# Substitutions in a minibinder for a winged helix-turn-helix regulator

The binder covers a mostly helical surface of its target, a winged helix-turn-helix transcriptional regulator from Alphaproteobacteria. Nonpolar patches on this surface lie among charged side chains, many of them arginines.

Target sequence: MGHGFDEPTSIKRNISTKMTVMARQLRKQFDNDLESFGVTRSQWTAIAVVARRPGATQRIIAETLDMSEAAAGRLIDKLCAEGLLERQAKADDKRAWCVSLTPAARPILDKVGKVAARLEEHTFRGFEEAELNQLSELLDRLYANINCGSEEAEPQKKRA

Starting minibinder, 88 residues: MKYEVKIENIETVESARVVEIKGLKRNFRALRVLISVKRPGKKPLRSSTLIVIKKKRLERMSKDELKEFILRKLDENPEALAGLYAEN

A model of the two together, with the target as the first chain:
């Protein structure tokens, strides 16, 4: 692994490195804080998806979590056994299964929210509102560049 | 118990700097999406996010298909909504 930001060859590369490192660190801190409460990433992410999509099928959950249907099935089985999720036959197709939250999932979502709020407060301490708005706008532009695909010909045609 | 996510507004980003990106203008659209999460017995929490979509795909979508596309994008990054579960 490199030595971080000691010798940036360009400001663009320096910023890219910072974004990658910070994203990994933030996710690691979030996951660690939740695990201290006995909440795993797979557990809370599945619960969060079902919370926003009551009655979602296993296929939809698998697609949303970017995993195979078999892996999603095993995760849903485990969460059902823990009393956090439940399956129901779909009303208009008894061969399809819908997944819903049980009341036992509420404390987990509460902890997810509390950890998120705490890390947000810590991460952005000392920033002014104007600075945050400016940063947000710059990140929006970067996000748009990244998600417009790989149109390398167009960026490569730019000349100073 | 329902954490109802509602898409309150979808607007094309009109920022000159975002619009001037050639690939975005020609082949893609950037959408600013205002969402809210309705929580039982509490004020709705609101958030906004940016979603990029191919122009031709957007032109072929119904309103319901666009809503589903947006919800899927939000679900791909579950941390994006984690703060909406916080108690206030």
């Amino acid at each position: 692994m490199g030595h971080g930001f000691d010798e940036p060859t360009s400001i663009k590369r320096n910023i890219s490195t910072k974004m990658t490192v910070m994203a990994r660190q933030l996710r690691k801190q979030f996951d660690n804080d939740l695990e201290s409460f006995g909440v795993t990433r797979s557990q809370w992410t599945a619960i969060a998806v079902v919370a926003r999509r009551p009655g979602a099928t296993q296929r939809i959950i698998a697609e949303t979590l970017d995993m195979s249907e078999a892996a999603a099935g095993r995760l849903i089985d485990k969460l059902c056994a823990e009393g956090l999720l439940e399956r129901q036959a779909k009303a208009d197709d008894k061969r399809a299964w819908c997944v819903s939250l049980t009341p036992a999932a509420r404390p987990i979502l509460d902890k997810v929210g509390k950890v998120a709020a705490r890390l947000e407060e810590h991460t952005f301490r000392g920033f002014e509102e104007a600075e945050l708005n400016q940063l947000s706008e710059l990140l929006d532009r970067l996000y748009a560049n990244i998600n417009c695909g790989s149109e390398e010909a167009e960026p490569q045609k730019k000349r100073a | 118990m329902k954490y109802e996510v509602k898409i309150e507004n979808i607007e094309t980003v009109e920022s000159a700097r975002v619009v001037e990106i050639k690939g975005l203008k020609r082949n893609f659209r950037a959408l600013r999406v205002l969402i809210s999460v309705k929580r039982p017995g509490k004020k709705p929490l609101r958030s906004s996010t940016l979603i990029v979509i191919k122009k031709k795909r957007l032109e072929r979508m119904s309103k319901d298909e666009l809503k589903e596309f947006i919800l899927r994008k939000l679900d791909e990054n579950p941390e994006a909504l984690a703060g909406l579960y916080a108690e206030n």

All structures and binding effects here are model predictions, and experiments might show something different.

At the start, the binder's third helix lies against target F30, W44, A48 and L109, while its second helix offers acidic residues to target R52 and R53. Its strands and nearby loops cover the target from D140 to C148. Each candidate is compared with the parent sequence, meaning the best design so far. Residues belong to the binder unless marked as the target's.

## Y85->F/A86->S

Put simply, Y85->F/A86->S is predicted to make this binder stick to the target about as tightly as before. In the third helix, F85 gives up tyrosine's hydrogen bond to target R52, but keeps target A48 and L109 and adds A51. In the following loop, A86 rests on target G113, which serine only grazes. The tyrosine hydroxyl thus seems dispensable. The parent sequence stays.

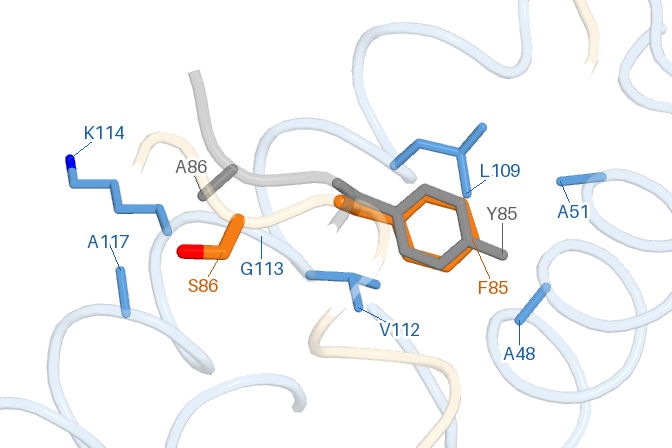
Y85->F/A86->S near target A48, A51, L109 and G113, with old side chains gray, new ones orange and target residues blue. Each close-up shows one of several predicted models, with close polar atoms joined by dashes; the text counts only contacts that most of the models share.

## K22->E/Y85->I

In simulations of the complex, the K22->E/Y85->I candidate is predicted to bind far less favorably than the parent sequence. Loop residue K22 has no lasting target contact, whereas Y85 lies on target A48 and L109. Isoleucine may be too short to replace the ring, but the candidate cannot be placed reliably, and the charge reversal could also matter.

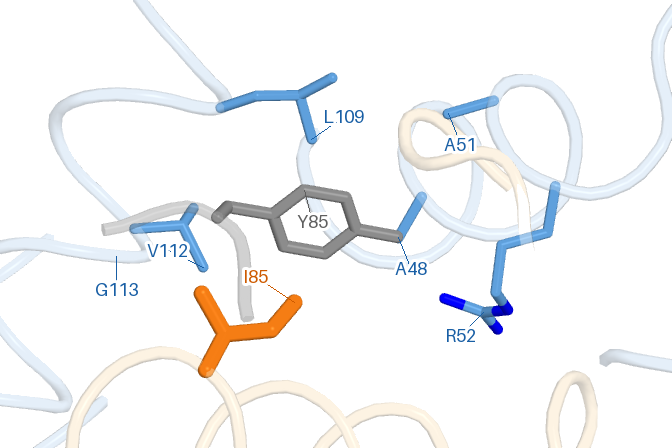
Y85->I laid onto the parent's pose, near target A48, R52 and L109.

## A82->I/A86->Y

Candidate A82->I/A86->Y, modelled against the target: a large loss in affinity. A82, in the third helix, meets target F30, and A86 meets target G113. Alanines let two surfaces approach closely, so larger side chains may hold them apart. No dependable binding geometry emerges to confirm this.

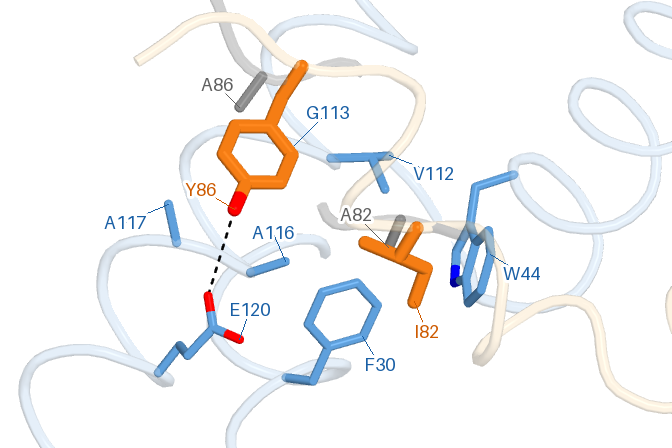
A82->I/A86->Y with target F30, W44 and G113.

## A82->V/A86->Y

Flag on A82->V/A86->Y: a large predicted affinity loss. Valine adds less bulk than isoleucine opposite target F30, yet the binder's placement is again uncertain. The shared tyrosine opposite target G113 could be responsible, as could a beta-branched residue at 82, which suits a helix less well than alanine.

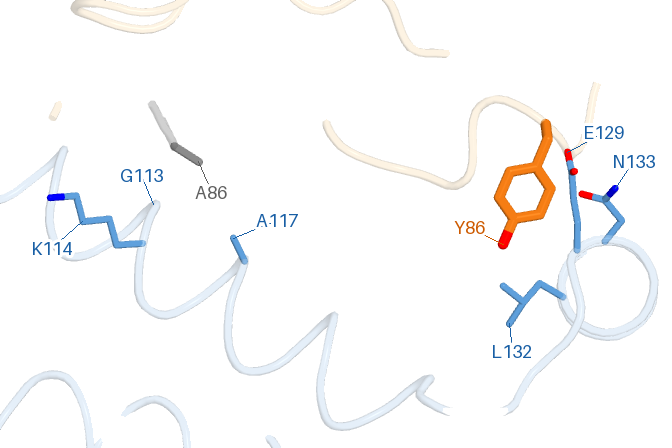
A86->Y laid onto the parent's pose, near target G113, K114 and A117.

## L50->Y/L74->K

The binder is altered by L50->Y/L74->K, and its predicted grip is thereby greatly loosened. L50, on the third strand, lies against target D140 and Y143, while L74, in the second helix, only brushes target R52. The new contacts are unresolved. Tyrosine may crowd the target helix, or lysine may disturb the binder's own packing.

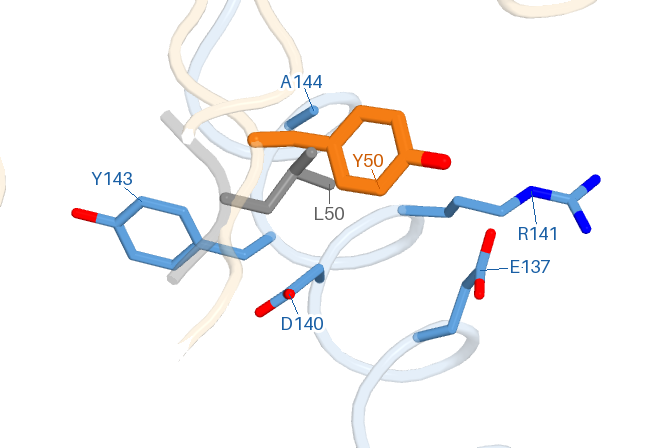
L50->Y with target D140, Y143 and A144.

## I21->Y/G83->I

With I21->Y/G83->I, predicted binding goes down sharply. Loop residue I21 contacts target N145, and G83 in the third helix sits just within reach of target A116. Both substitutions add volume where there may be little room, though no trustworthy pose is available to show a clash.

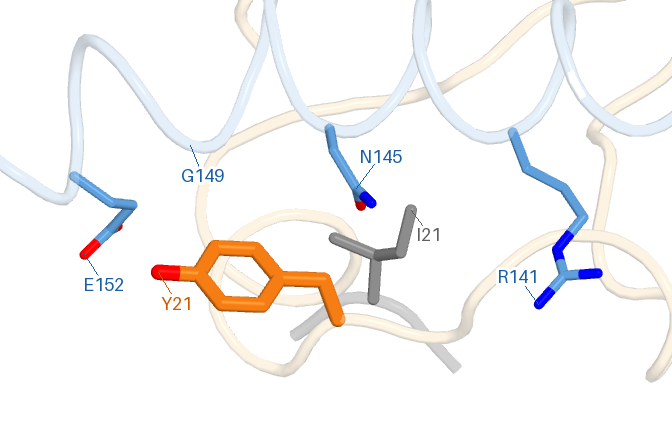
I21->Y with target R141, N145 and G149.

## R17->E/N27->Y

Put simply, R17->E/N27->Y is expected to make the binder stick less tightly. Loop residue R17 lies against target R141, putting two positive charges together, while N27 has no regular partner on the target. Glutamate could in principle turn repulsion into attraction, but the candidate has no reliable placement, and contacts do not explain the loss.

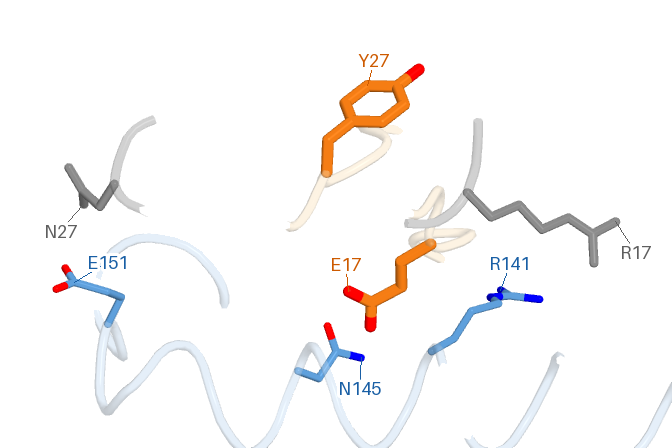
R17->E/N27->Y laid onto the parent's pose, near target R141, N145 and E151.

## E79->Q/A86->Y

In simulations, E79->Q/A86->Y is computed to bind far less favorably than the parent sequence. E79, in the third helix, forms a salt bridge with target R41 and leans on target W44. Neutral glutamine cannot keep that charge pairing. Tyrosine at 86 again accompanies an unresolved complex, which makes it suspect, although it is not tested alone.

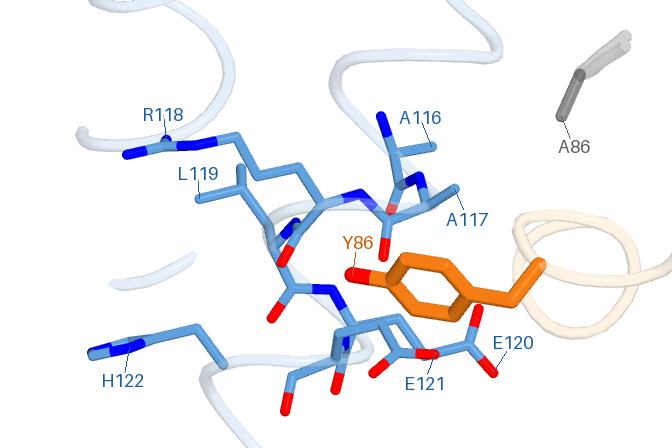
A86->Y laid onto the parent's pose, near target A116, A117 and E120.

## R17->W/I21->T

Candidate R17->W/I21->T, modelled against the target: a large drop in affinity. The original loop residues touch target R141 and N145, respectively, and where their replacements sit is unclear. Tryptophan may be too bulky, or the smaller, more polar threonine may give up useful packing.

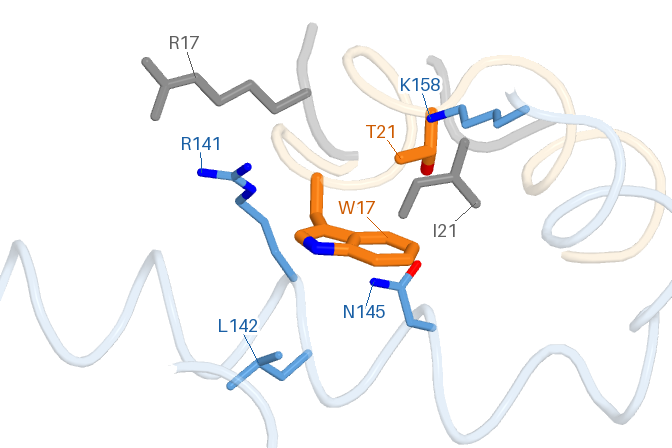
R17->W/I21->T laid onto the parent's pose, near target R141 and N145.

## R17->D/G83->M

Flag on R17->D/G83->M: a predicted affinity loss. Another candidate with an acid opposite target R141 fails to settle into a clear pose. Methionine also adds a long side chain where glycine skims target A116, so either substitution could carry the cost.

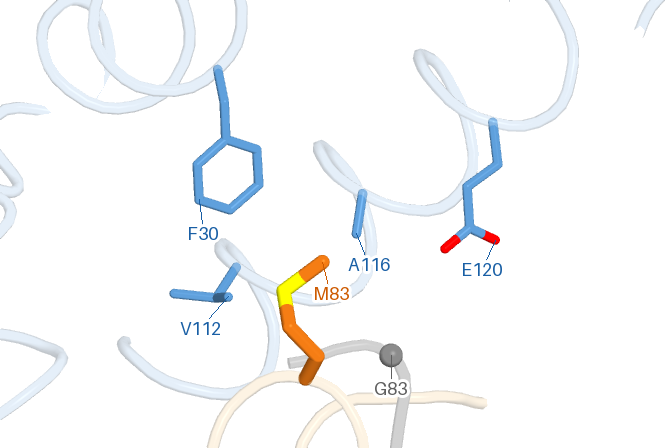
G83->M with target F30, V112 and A116.

## K25->P/V52->P

The binder is altered by K25->P/V52->P, leaving its computed grip much looser. Loop residue K25 has no stable target contact, but V52 on the third strand nestles among target Y143, A144 and N147. Proline lacks the backbone NH used in strand pairing and may distort this region, although the resulting interface is undetermined.

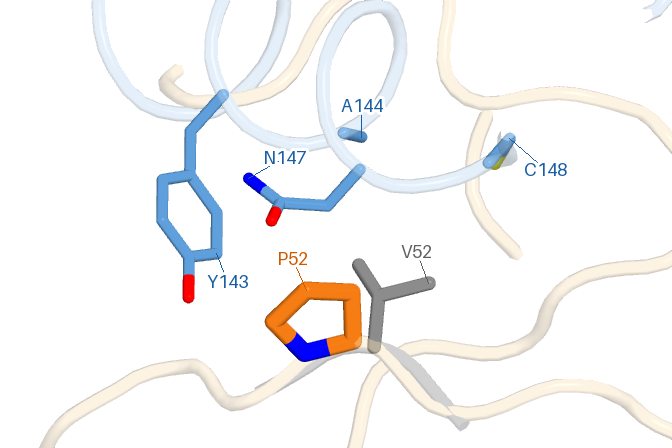
V52->P laid onto the parent's pose, near target Y143, A144 and N147.

## E68->Q/Y85->L

What happens to predicted binding with E68->Q/Y85->L is that it falls steeply. Glutamine removes the charge that pairs E68, in the second helix, with target R53. Leucine removes the ring lying on target A48 and L109. No clear pose results, but the echo of the isoleucine candidate suggests that position 85 prefers an aromatic residue. The parent sequence is still the starting design.

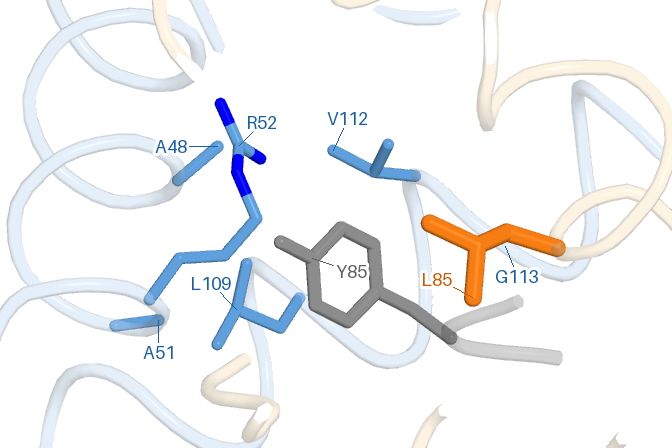
Y85->L laid onto the parent's pose, near target A48, R52 and L109.

## R17->K/F28->Y

Put simply, R17->K/F28->Y makes the modelled binder stick more tightly. Lysine keeps the positive charge but no longer stays against target R141, which plausibly eases repulsion. On the second strand, Y28 retains the ring's contact with target C148, adds a hydrogen bond to that residue's backbone and reaches target E151. Either change may help, and both enter the parent sequence.

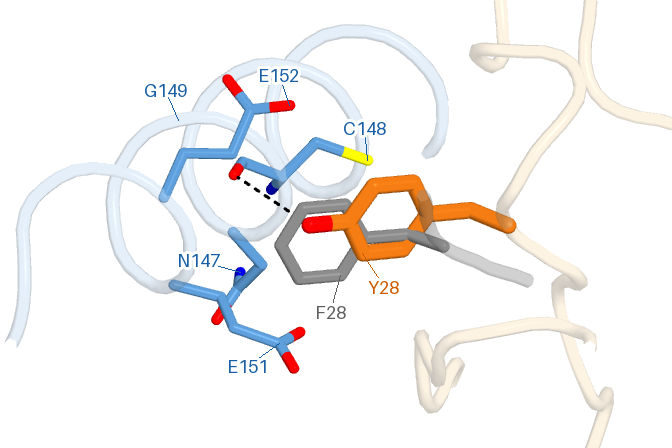
F28->Y with target C148, G149 and E151.

## N77->D/Y85->W

In simulations, the N77->D/Y85->W candidate is predicted to bind less favorably than the new parent sequence. Tryptophan keeps target L109 and gains target A51, but loses the contact with target A48 and the hydrogen bond to target R52. Loop position 77 has no steady hold on the target in either form. The larger ring may be seated poorly, or aspartate may act indirectly through the adjoining helix. Neither substitution is kept here.

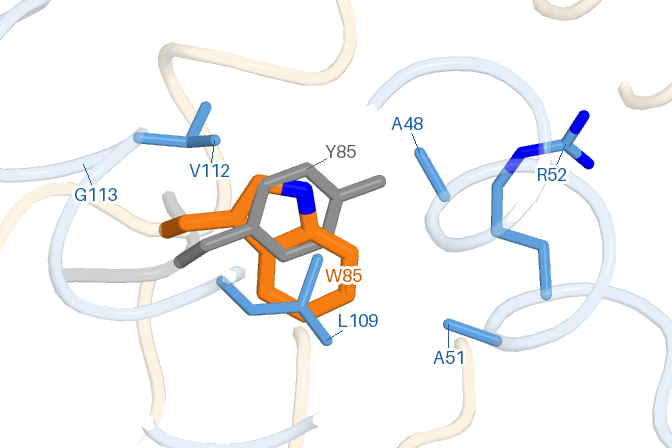
Y85->W with target A48, A51, R52 and L109.

## L45->K/L71->F

Candidate L45->K/L71->F, modelled against the target: a gain in affinity. Position 45, on the third strand, makes no persistent target contact before or after. Position 71, in the second helix, trades a glancing touch of target R53 for one of target R52.

Elsewhere, E87 gains a backbone hydrogen bond to target D110 and R72 is no longer close to the like charge of target R53, while Y28 loses its hydrogen bond to target C148. The direct contacts explain little, so the benefit may come from small adjustments across the interface. Both substitutions are carried forward.

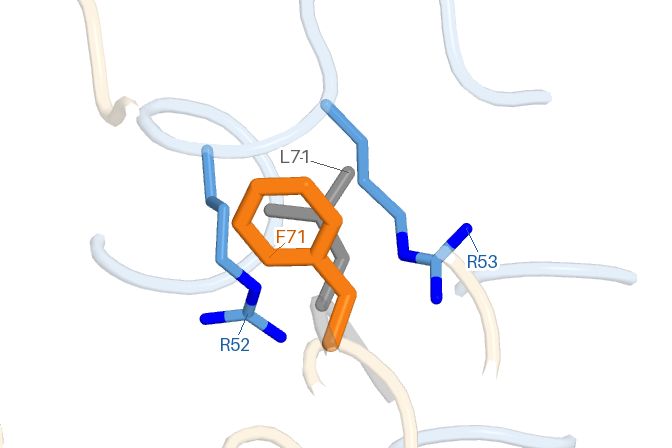
L71->F with target R52 and R53.

## D75->Y/E79->F

Flag on D75->Y/E79->F: a large computed affinity loss. In the parent sequence, D75 in the second helix forms salt bridges with target R52 and R53, and E79 does so with target R27 and R41. The rings keep some packing, Y75 on target R52 and T64 and F79 on target F30, but none of the charge pairing. The binder shifts, and E87 loses its links to target R106 and D110. Packing appears to be a poor replacement for acids among these arginines, and the candidate is dropped.

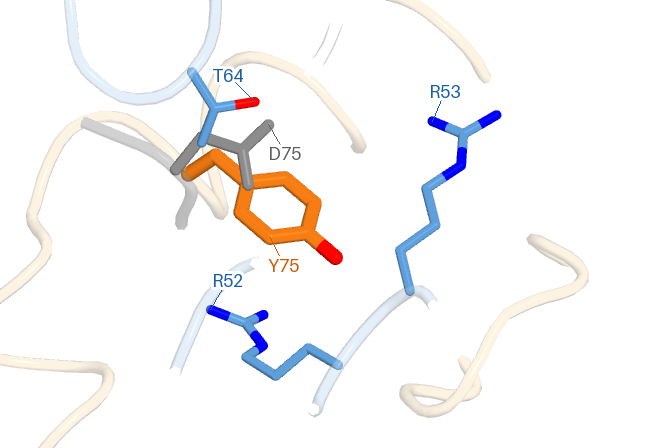
D75->Y with target R52, R53 and T64.

## T49->H/Y85->W

The binder is altered by T49->H/Y85->W, and its predicted grip is thereby tightened. In this parent sequence Y85 rests only on target L109, whereas tryptophan spans target A48, A51 and L109. Loop residue L24 also regains contact with target C148. Position 49, on the third strand, has no consistent target partner in either form.

Tryptophan fared worse alongside N77->D, in an earlier parent, where it missed target A48. Its value therefore seems to depend on the surrounding sequence, and an indirect contribution from H49 cannot be excluded. Both substitutions join the parent sequence.

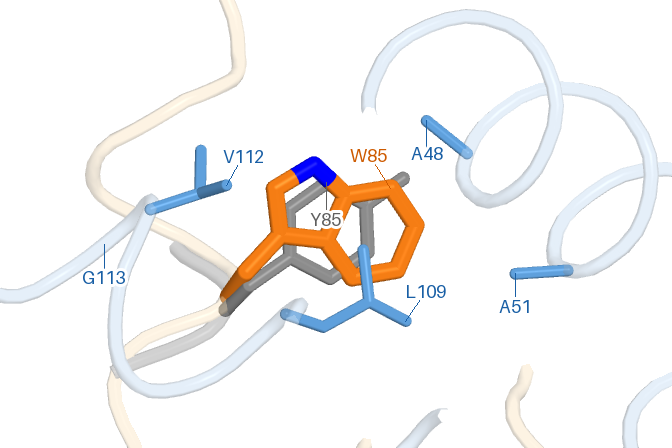
Y85->W with target A48, A51 and L109.

## E79->R/N88->V

With E79->R/N88->V, predicted binding goes down a long way. Arginine lies against target F30 and W44 and hydrogen-bonds to the backbone of target L26, but forfeits the salt bridges to target R27 and R41. W85 also slips off target A48. The terminal residue 88 only grazes target K114 either way, so the charge reversal is the likelier cause. The parent sequence is retained.

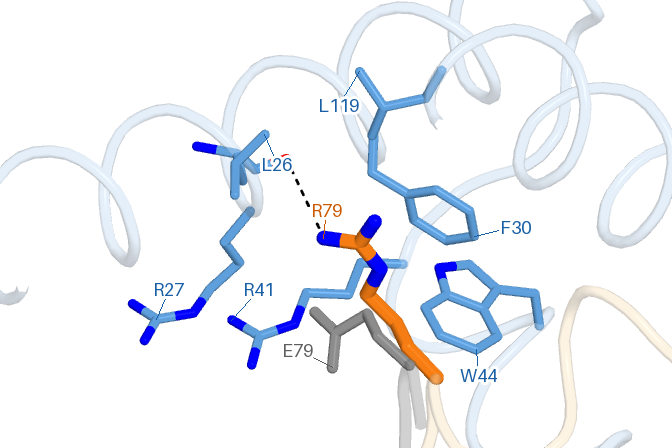
E79->R with target L26, R27, F30, R41 and W44.

## The resulting design

The best design carries R17->K/F28->Y/L45->K/T49->H/L71->F/Y85->W. It is predicted to bind far better than the start, and its interface is modelled with confidence.

Final sequence: MKYEVKIENIETVESAKVVEIKGLKRNYRALRVLISVKRPGKKPKRSSHLIVIKKKRLERMSKDELKEFIFRKLDENPEALAGLWAEN

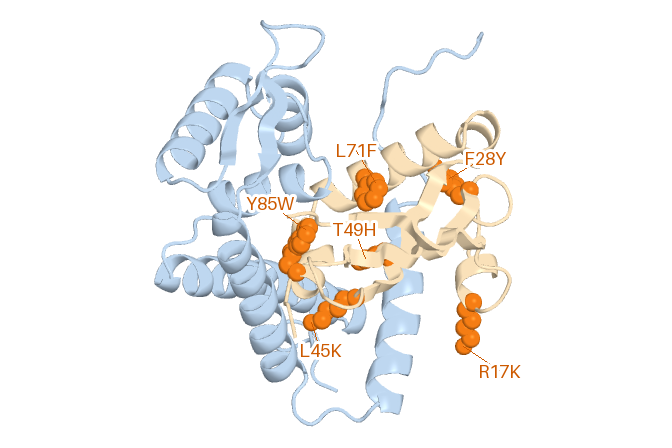
The whole final complex, with the target pale blue, the binder pale orange and side chains that differ from the start as orange spheres.

## What this target wants from a binder

The predictions favor acids facing several of the target's arginines: D75 at target R52, E79 at target R27 and R41, and E87 at target R106. R32 supplies the opposite pairing with target D140. Target R141 is an exception, since both candidates with an acid at 17 fare worse, and the final design rests a lysine against it.

They also favor an aromatic residue at 85 over the nonpolar patch of target A48, A51 and L109, with tryptophan covering it in the final design. The nearby positions stay compact: P78 on target W44 and T45, A82 on target F30, A86 on target G113, and glycine at 83.

Along the target's D140 to G149 stretch, the favored design keeps aliphatic side chains at I21, L24, L50 and V52. Y28 offers a ring to target C148 and, in the final model, a hydrogen bond to the backbone of target G149.

The predictions argue against extra bulk at 82, 83 and 86, aliphatic residues at 85, loss of the acids at 75 and 79, tyrosine at 50 and proline at 52. Because every candidate pairs two substitutions, these preferences are inferences, best supported where they recur, at 79, 85 and 86.